Side-chain swaps in an antibody Fv modelled against a DUF2288 protein

The target was a DUF2288 domain-containing protein from Cyanobacteriota. Its site combined helical surfaces bearing acidic and hydrophobic side chains with loops presenting histidine, glutamine, leucine and proline.

Target sequence: MSDFKAQLKEQLAEVDWKDLIPHAQRDALIIVHPQLDLIEVGCAIALDDTFLVQNWISEQLIKKPSSEELSNWNEEPEIKFKTLIVQPFVIASVIPSI

Starting antibody Fv: VH: QVQLQESGPGLVKPSETLSLTCTVSGFPVGDRFWHWVRQAPGKGLEWLGVIFPSGTTNYNTPFTSRLTISVDTSKNQFSLKLSSVTAADTAVYYCARAEQLALDHWGQGTLVTVSS VL: EIVLTQSPDFQSVTPKEKVTITCRASQSVDEYLHWYQQKPDQSPKLLIKHATTLESGIPSRFSGSGSGTDFTLTINSLEAEDAATYYCQQTYYFPDTFGQGTKLEIK

Predicted complex (target, then binder):
């Protein structure tokens, strides 16, 4: 458990939207609300913690990107994301400006 | 029926620690995000912080060194400690539950006065 | 930190009139903006969550609109019981923030 969490922390990256586009195109991108800890979400998905994941889905804290979000992000060159690879998914959350 | 009730001393001396407990009934405290919000007399709402089911906390910037929020699942309670208080900390303190990030249930509020 | 600016600070209104309160965020909060009503000596009450979703038990005369930075709370036919202070809140980025409040009084 803790060793896996440390492995995810080493994979945590900051990227531009352009780096996430291929994952969105293959329907593998999951958007995580910025107030959630991306490492904890990654662990829960990887370990198939169905209670936590379903709760976040029902609370609308994790989701696939909407068409409106995809369109808006294509027009925001300065937007940054934190990201993790949790095969077969990529999970990401928007990094706040300022 | 979800209900929240704040409890604790209504008078705290300057430089001491303000300590409040929120008792939750009708819902397990381990299953949602739990917040503290305060309101100085005649002023607006000020967010203090949140505790997650994981035990992770996030505190408003001015309070990061003075504020502790914790959970006691055996008593179905969560609590607030604010150290080194001054008169500026006089306020009504509310505990609240978040659902879909909105604060859908609030306690009645408890006034805490910081005075000698 | 995201600043929420409400307008107006105060409004005196006649029953049955339409009331509009605005909340402007200093940067986009997407749809993570909520509206609360607070009557004197009472706890705040959730009215609208996620910009547009009416909370269960809230009268249909209340509605919310907007996304991103510009949000509006509307009361379509004001009733005397709607005299209160109204707050917007964003929950997209930490720290959560509230607007400064809008006080409605009945003429």
């Amino acid at each position: 458990m803790s060793d896996f969490k440390a492995q995810l922390k080493e994979q945590l990256a900051e990227v531009d939207w352009k780096d996430l586009i291929p994952h969105a195109q293959r329907d593998a991108l999951i958007i995580v609300h910025p107030q959630l800890d991306l490492i904890e979400v990654g662990c829960a998905i990887a370990l198939d913690d169905t209670f936590l994941v379903q709760n976040w889905i029902s609370e609308q804290l994790i989701k696939k990107p909407s068409s409106e979000e995809l369109s808006n992000w294509n027009e925001e060159p300065e937007i940054k994301f934190k990201t993790l690879i949790v095969q077969p998914f990529v999970i990401a959350s928007v990094i706040p400006s300022i | 029926q979800v209900q929240l009730q704040e409890s604790g001393p209504g008078l705290v001396k300057p430089s001491e620690t303000l300590s409040l407990t929120c008792t939750v009934s009708g819902f397990p405290v381990g299953d949602r995000f739990w917040h503290w919000v305060r309101q100085a007399p005649g002023k607006g709402l000020e967010w203090l912080g949140v505790i997650f089911p994981s035990g992770t906390t996030n505190y408003n910037t001015p309070f990061t060194s003075r504020l502790t929020i914790s959970v006691d699942t055996s008593k179905n309670q969560f609590s607030l400690k604010l150290s080194s208080v001054t008169a500026a900390d006089t306020a009504v303190y509310y505990c609240a539950r978040a659902e879909q990030l909105a604060l859908d249930h609030w306690g009645q509020g408890t006034l805490v006065t910081v005075s000698s | 930190e995201i600043v929420l600016t409400q307008s107006p600070d105060f409004q005196s209104v006649t029953p049955k009139e339409k009331v509009t309160i605005t909340c402007r965020a200093s940067q986009s909060v997407d749809e993570y903006l909520h509206w609360y009503q607070q009557k004197p000596d009472q706890s705040p009450k959730l009215l609208i969550k996620h910009a547009t979703t009416l909370e269960s038990g809230i009268p249909s005369r209340f509605s919310g609109s907007g996304s991103g930075t510009d949000f509006t709370l509307t009361i379509n036919s004001l009733e005397a019981e709607d005299a209160a202070t109204y707050y917007c809140q964003q929950t997209y980025y930490f720290p959560d923030t509230f607007g400064q409040g809008t006080k409605l009084e009945i003429k």

All structures and outcomes described here were predicted by computation, and none was tested in the laboratory. Binder residues carry the prefix H: for the heavy chain or L: for the light chain, and target residues have no prefix. Numbering is sequential along each chain and follows no antibody scheme.

In the starting model, the heavy chain met the target around Glu40, Glu59 and Leu61, while the light chain's CDR-L3 lay against His33, Pro34, Gln35 and Pro96. Each mutant was built on, and compared with, the best design so far, called the template.

The first mutant combined H:F52S with L:F94Y and was a better predicted binder. H:Phe52 in CDR-H2 had only grazed Gln35, and the serine made no lasting contact. L:Tyr94 rested against Gln35 as the phenylalanine had, and H:Gln100 gained packing against Gln60. Removing a bulky, little-used ring may have let the heavy chain settle, although the swaps were not separated here. Both were carried forward.

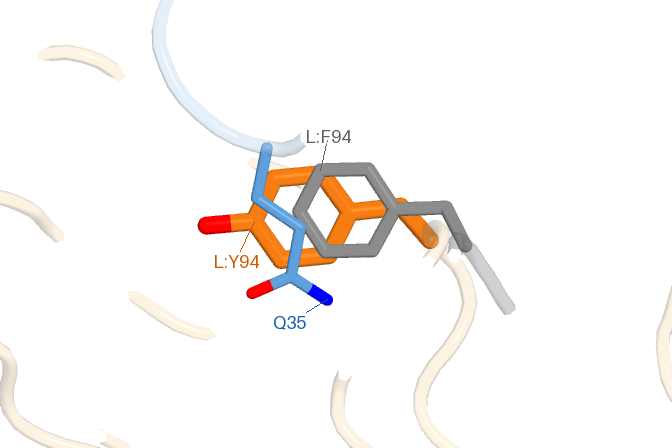
L:F94Y beside Gln35, with the old side chain in gray, the new one in orange and the target in blue. Only one of the repeated predictions is pictured each time, with dashes for its possible hydrogen bonds; only those that persist from model to model count as bonds in the text.

With H:A98N and L:Q27T, predicted binding was reduced. In CDR-H3, H:Asn98 was as marginal to Glu59 as the alanine had been. In CDR-L1, L:Gln27 had hydrogen-bonded to the backbone of Ser97, which the shorter threonine scarcely reached. Either that loss or a poor fit of the larger asparagine could have been responsible.

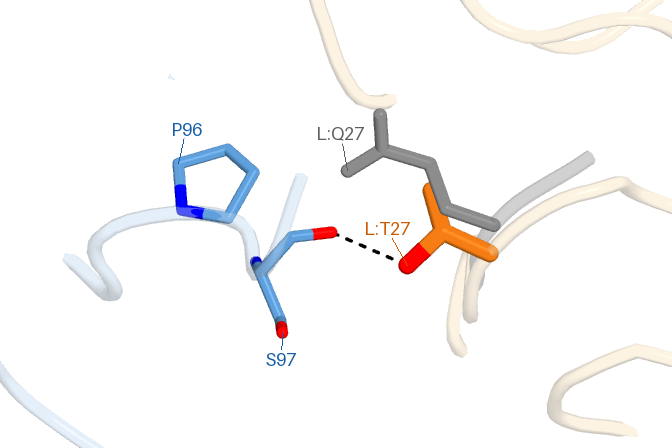
L:Q27T with target residues Pro96 and Ser97.

The pair H:D31Y and L:Y32S left predicted binding essentially unchanged, and the template was retained. Like the aspartate, H:Tyr31 in CDR-H1 lay against Phe51 and bonded to Asn55 through its own backbone, an interaction that needs no particular side chain. L:Ser32 replaced ring packing against His33 with a hydrogen bond, perhaps an even trade, while H:Gln100 lost its contact with Gln60.

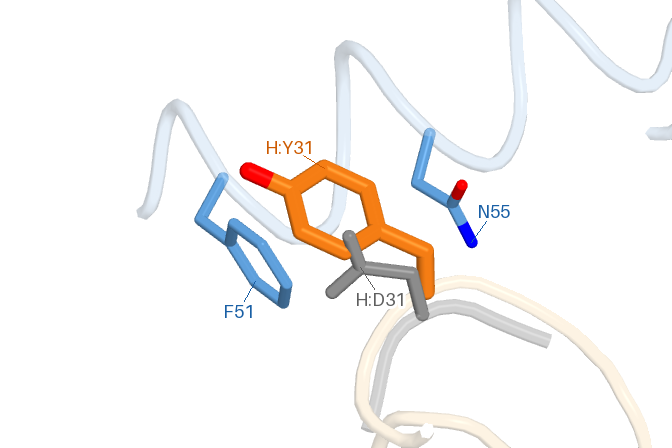
H:D31Y beside Phe51 and Asn55.

The single swap H:S52Q gave a far better predicted binder and became the template. Where the serine had made no stable contact, the glutamine hydrogen-bonded to the backbone of Gln35. Its CDR-H2 neighbours also engaged, with H:Ser54 packing against Leu52 and H:Thr56 bonding to Glu40. A longer, flexible amide apparently spanned the gap to the target and helped seat the whole loop.

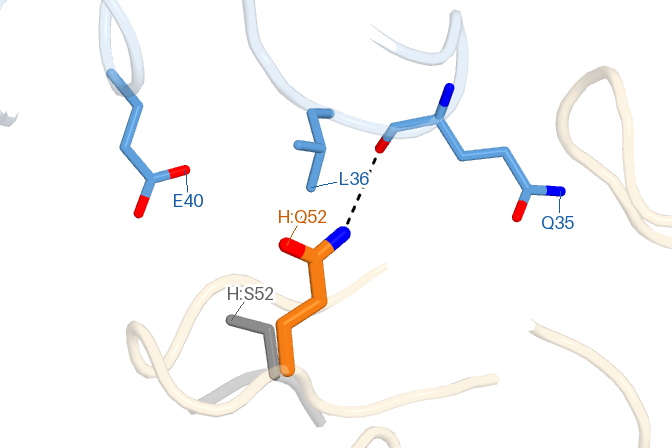
H:S52Q with Gln35, Leu36 and Glu40 of the target.

After H:W34N, predicted binding was about the same, and the swap was not kept. Neither side chain at this CDR-H1 position contacted the target consistently. H:Arg32 stopped packing against Glu59, but H:Glu99 also no longer sat near that like charge, so a small loss and a small relief may have cancelled.

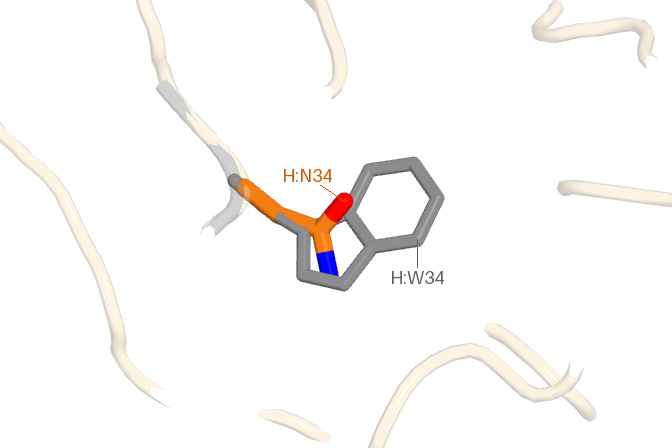
H:W34N, with no target residue near enough to be drawn.

A mutant carrying L:Y92N and L:Y94G was predicted to bind worse. L:Tyr92 had covered His33 and Pro34, whereas the asparagine offered only a hydrogen bond to His33, and the glycine gave up nearly all contact with Gln35. The backbone bond from L:Thr91 to His33 also disappeared. Stripping both rings from CDR-L3 probably cost more than was recovered by the new bond or by the accompanying separation of L:Asp30 from the like-charged Glu69.

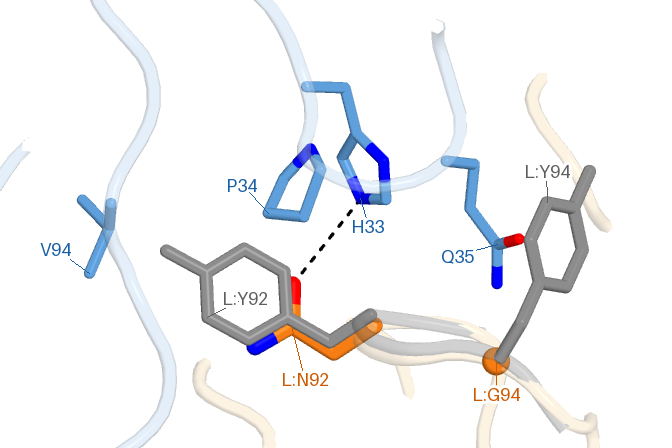
L:Y92N and L:Y94G among His33, Pro34, Gln35 and Val94.

Combining H:A98V with L:Y94W made the Fv less likely to bind, by the model. The valine remained at the fringe of Glu59. The tryptophan kept the packing against Gln35 and bonded to its backbone, and H:Phe33 gained contact with Leu36. However, H:Gln52 lost its own bond to the Gln35 backbone, and L:Gln27 lost its bond to Ser97. The larger ring may have displaced its neighbours, though the valine could also have contributed.

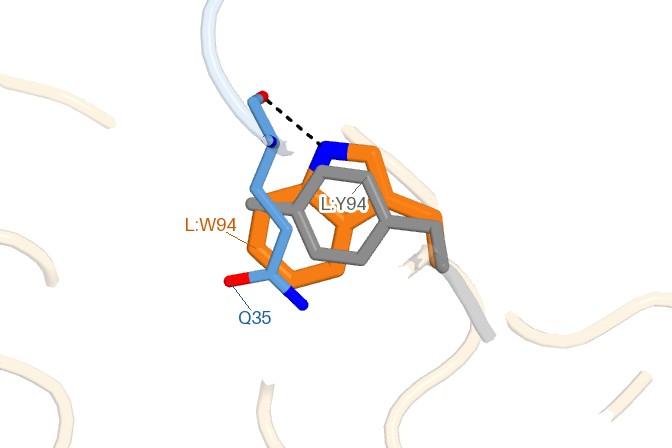
L:Y94W next to target Gln35.

Predicted binding fell sharply with H:S54R and H:L101S. The arginine stayed against Leu52 but exchanged the serine's hydrogen bond to Glu40 for a salt bridge to Asp49. In CDR-H3, H:Leu101 had packed against both His33 and Leu61, while its replacement merely brushed Glu59. The bond from H:Gln52 to Gln35 was lost too. The new charge pair seemingly could not offset the missing hydrophobic contact and the disturbance to CDR-H2.

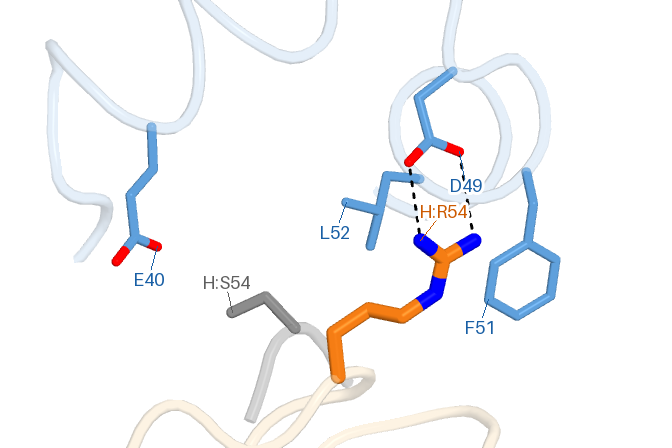
H:S54R with Glu40, Asp49, Phe51 and Leu52.

The H:L101N and L:D96G mutant was a far poorer predicted binder. The swaps removed the leucine that lay against His33 and Leu61 and the CDR-L3 aspartate that hydrogen-bonded to Gln35. The Fv could not be placed on the target reliably, so no new contacts could be assigned, and the share of each swap remained unknown.

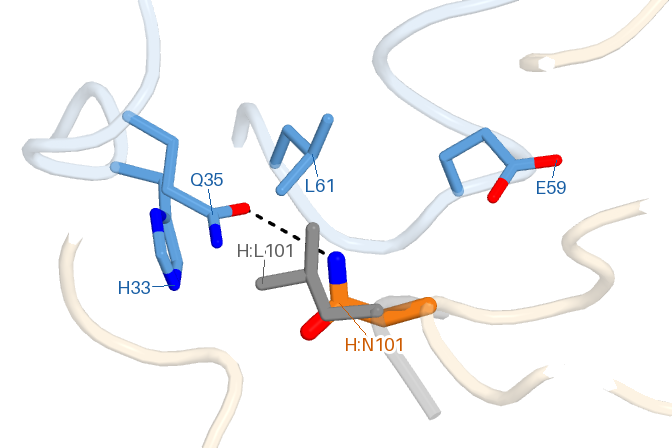
H:L101N with His33, Gln35, Glu59 and Leu61.

On its own, L:Y93L made no appreciable difference to predicted binding and was not adopted. The leucine preserved the tyrosine's packing against Pro34 and Pro96, although L:Tyr92 lost contact with His33. Proline rings offer a nonpolar surface, which an aliphatic side chain appeared to cover about as well as an aromatic one.

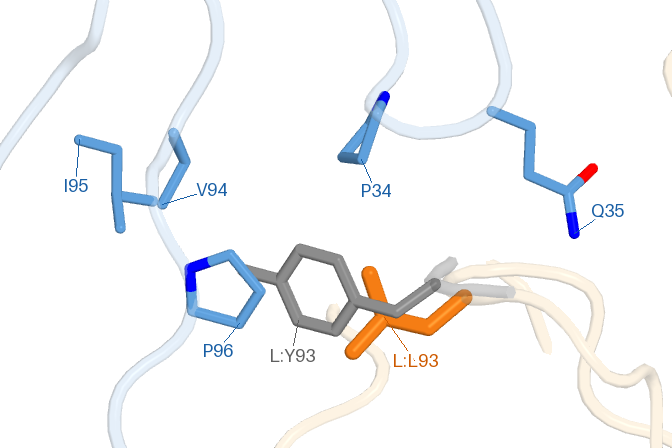
L:Y93L with Pro34, Gln35, Val94, Ile95 and Pro96.

When L:Y93L was paired with L:Y94F, predicted binding was again unchanged, as was the template. The leucine now lay against Pro96 alone, and the phenylalanine maintained the contact with Gln35. The hydrogen bonds of H:Gln52 to Gln35 and L:Gln27 to Ser97 were lost, along with the packing of L:Tyr92 against His33. The contacts did not explain why these losses were tolerated.

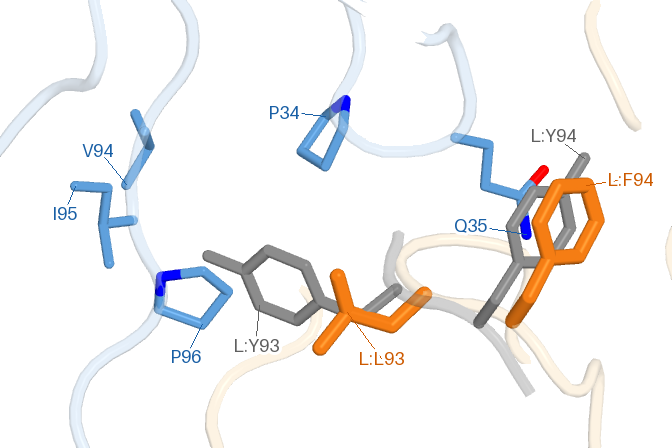
L:Y93L and L:Y94F beside Pro34, Gln35 and Val94 to Pro96.

Introducing L:E31K and L:Y93F improved predicted binding, and both swaps entered the template. Neither L:Glu31 nor the lysine made a persistent contact from CDR-L1. L:Phe93 kept Pro34 and Pro96 and extended its packing to Val94 and Ile95. Without the hydroxyl, the ring may have fitted this hydrophobic stretch more closely, but a longer-range benefit of the charge reversal near an acidic target could not be excluded.

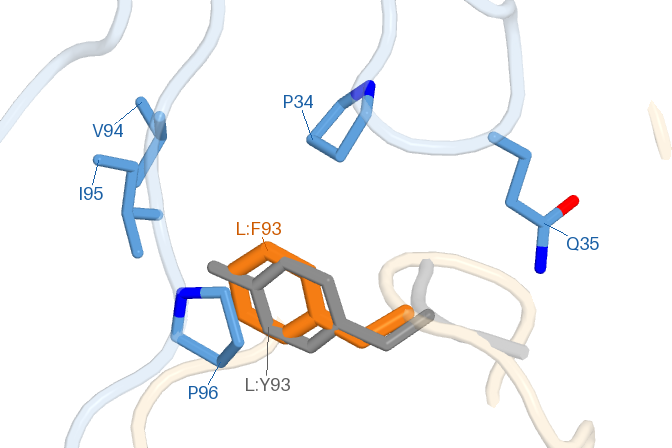
L:Y93F among Pro34, Gln35, Val94, Ile95 and Pro96.

With H:F33S and H:S54Y, the Fv was predicted to bind far worse. H:Ser33 did not replace the phenylalanine's packing against Leu61, and H:Tyr54 retained Leu52 but not the bond to Glu40. Hydrogen bonds from H:Asp31, H:Gln52 and H:Thr56 also disappeared, and L:Lys31 came close to the like-charged Lys63. Such widespread changes suggested that CDR-H1 and CDR-H2 had been unseated, whether by the missing ring, the added one or both.

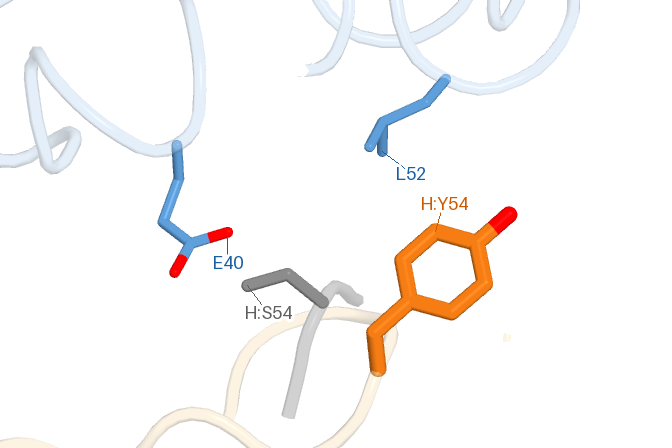
H:S54Y beside Glu40 and Leu52.

The swaps H:R32S and L:Y32I produced a poorer predicted binder. H:Arg32 had lain against Glu59 and formed a salt bridge with it, and the serine did neither. L:Ile32 barely reached His33, where the tyrosine had packed. Because that tyrosine had earlier been replaced without net cost, the lost salt bridge was the likelier cause, although the serine used then had offered a hydrogen bond that an isoleucine side chain cannot.

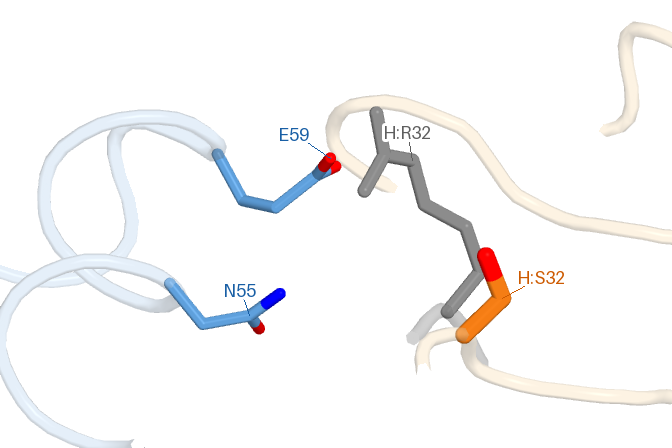
H:R32S with target residues Asn55 and Glu59.

Predicted binding held level with L:Y94F alone, and the template kept its tyrosine. Both rings packed against Gln35, and H:Phe33 picked up a contact with Leu36. The hydroxyl therefore seemed dispensable, which pointed to H:F52S as the source of the first mutant's gain, albeit in a different background.

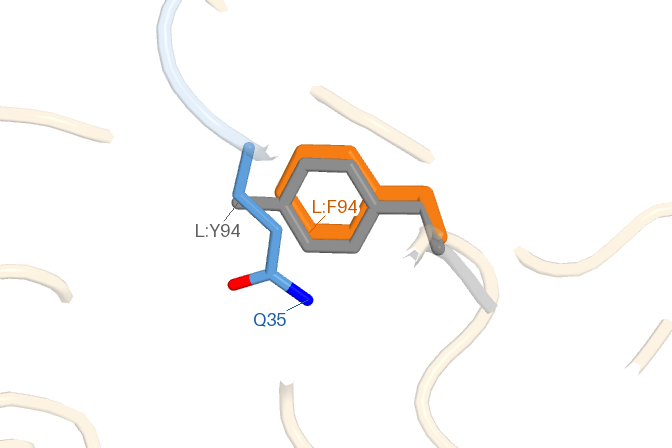
L:Y94F next to Gln35.

The single swap H:Q52Y greatly reduced predicted binding. The tyrosine still hydrogen-bonded to the Gln35 backbone, but H:Asp31 lost its contacts with Phe51 and Asn55, and H:Ser54 lost its bond to Glu40. Reaching Gln35 was thus not sufficient. A rigid ring here probably held the neighbouring residues off the target, consistent with the earlier gain when phenylalanine was removed.

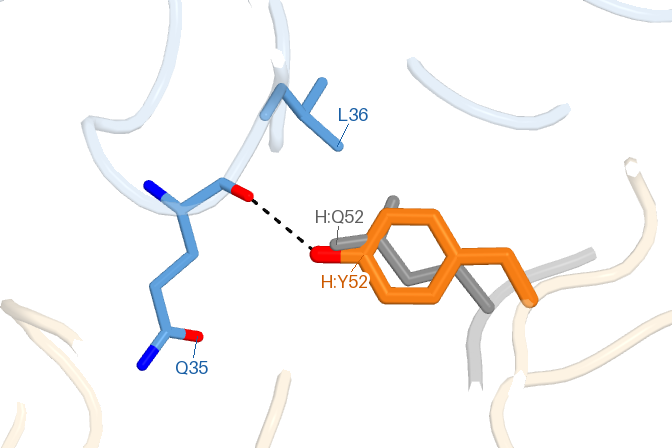
H:Q52Y beside Gln35 and Leu36.

The model rated a mutant with H:L101Y and L:F93S far less likely to bind. H:Tyr101 kept the leucine's partners, adding a hydrogen bond to His33 and packing against Gln35. L:Ser93 retained only Pro96 from the hydrophobic patch. Although L:Tyr92 also reached Pro96, H:Gln52 lost its bond to Gln35, and packing was lost between H:Gln100 and Gln60 and between L:Gln27 and Ser97. The uncovered patch, crowding by the tyrosine, or both may have outweighed the added contacts.

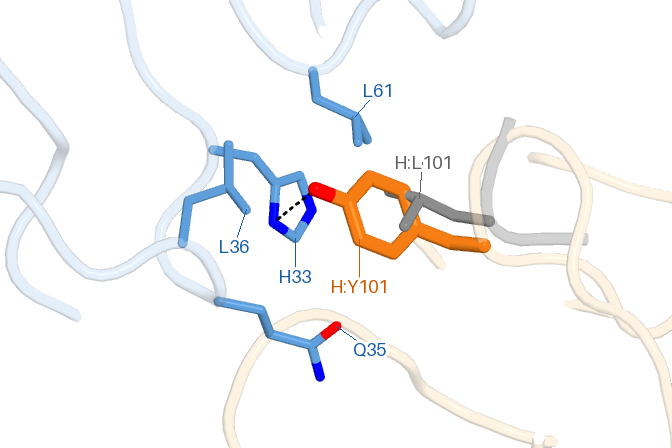
H:L101Y among His33, Gln35, Leu36 and Leu61.

Together, H:Q100D and L:Y92I lowered predicted binding. The aspartate preserved the hydrogen bond from its backbone to Glu59, but it gave up the glutamine's packing against Glu59 and Gln60 and set a negative charge beside the glutamate. L:Ile92 kept Pro34 and lost His33. Charge repulsion and thinner packing were both plausible causes.

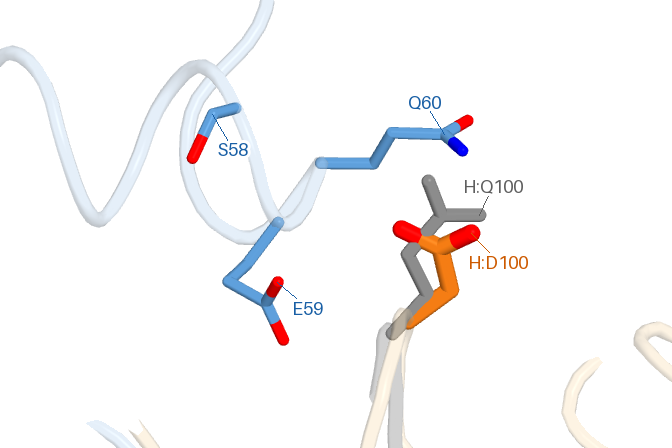
H:Q100D with Ser58, Glu59 and Gln60.

The best design overall was the template that differed from the start by H:F52Q, L:E31K, L:Y93F and L:F94Y. It was a far better predicted binder than the starting Fv, and its interface was modelled with confidence.

Final Fv sequence: VH: QVQLQESGPGLVKPSETLSLTCTVSGFPVGDRFWHWVRQAPGKGLEWLGVIQPSGTTNYNTPFTSRLTISVDTSKNQFSLKLSSVTAADTAVYYCARAEQLALDHWGQGTLVTVSS VL: EIVLTQSPDFQSVTPKEKVTITCRASQSVDKYLHWYQQKPDQSPKLLIKHATTLESGIPSRFSGSGSGTDFTLTINSLEAEDAATYYCQQTYFYPDTFGQGTKLEIK

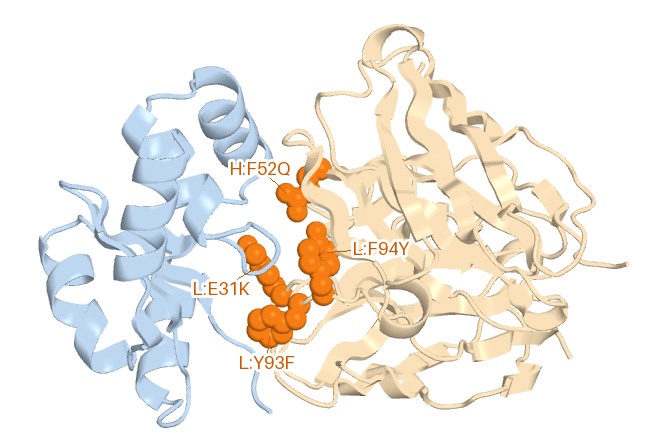
The final complex, with the target in pale blue, the binder in pale orange and the side chains that differ from the start as orange spheres.

On the heavy chain, the predictions most clearly favored a long, slender polar side chain at H:52, where glutamine reached the Gln35 backbone while the small hydroxyl residues H:Ser54 and H:Thr56 bonded to Glu40. Paired swaps suggested, less directly, that the target preferred hydrophobic packing from H:Phe33 and H:Leu101 around Leu61 and His33, and the positive H:Arg32 and neutral H:Gln100 beside Glu59.

On the light chain, the predictions favored a ring at L:92 over His33 and Pro34, a sizeable nonpolar residue at L:93 against Pro34 and Val94 to Pro96, and either phenylalanine or tyrosine at L:94 against Gln35, to which L:Asp96 also bonded. The clearest thing to avoid was an aromatic ring at H:52. On the evidence of paired swaps, the predictions also disfavored bulk at H:54, residues larger than alanine at H:98, an added acid beside Glu59, small polar residues in place of the hydrophobic contacts at H:33, H:101 and L:93, and glycine or tryptophan at L:94.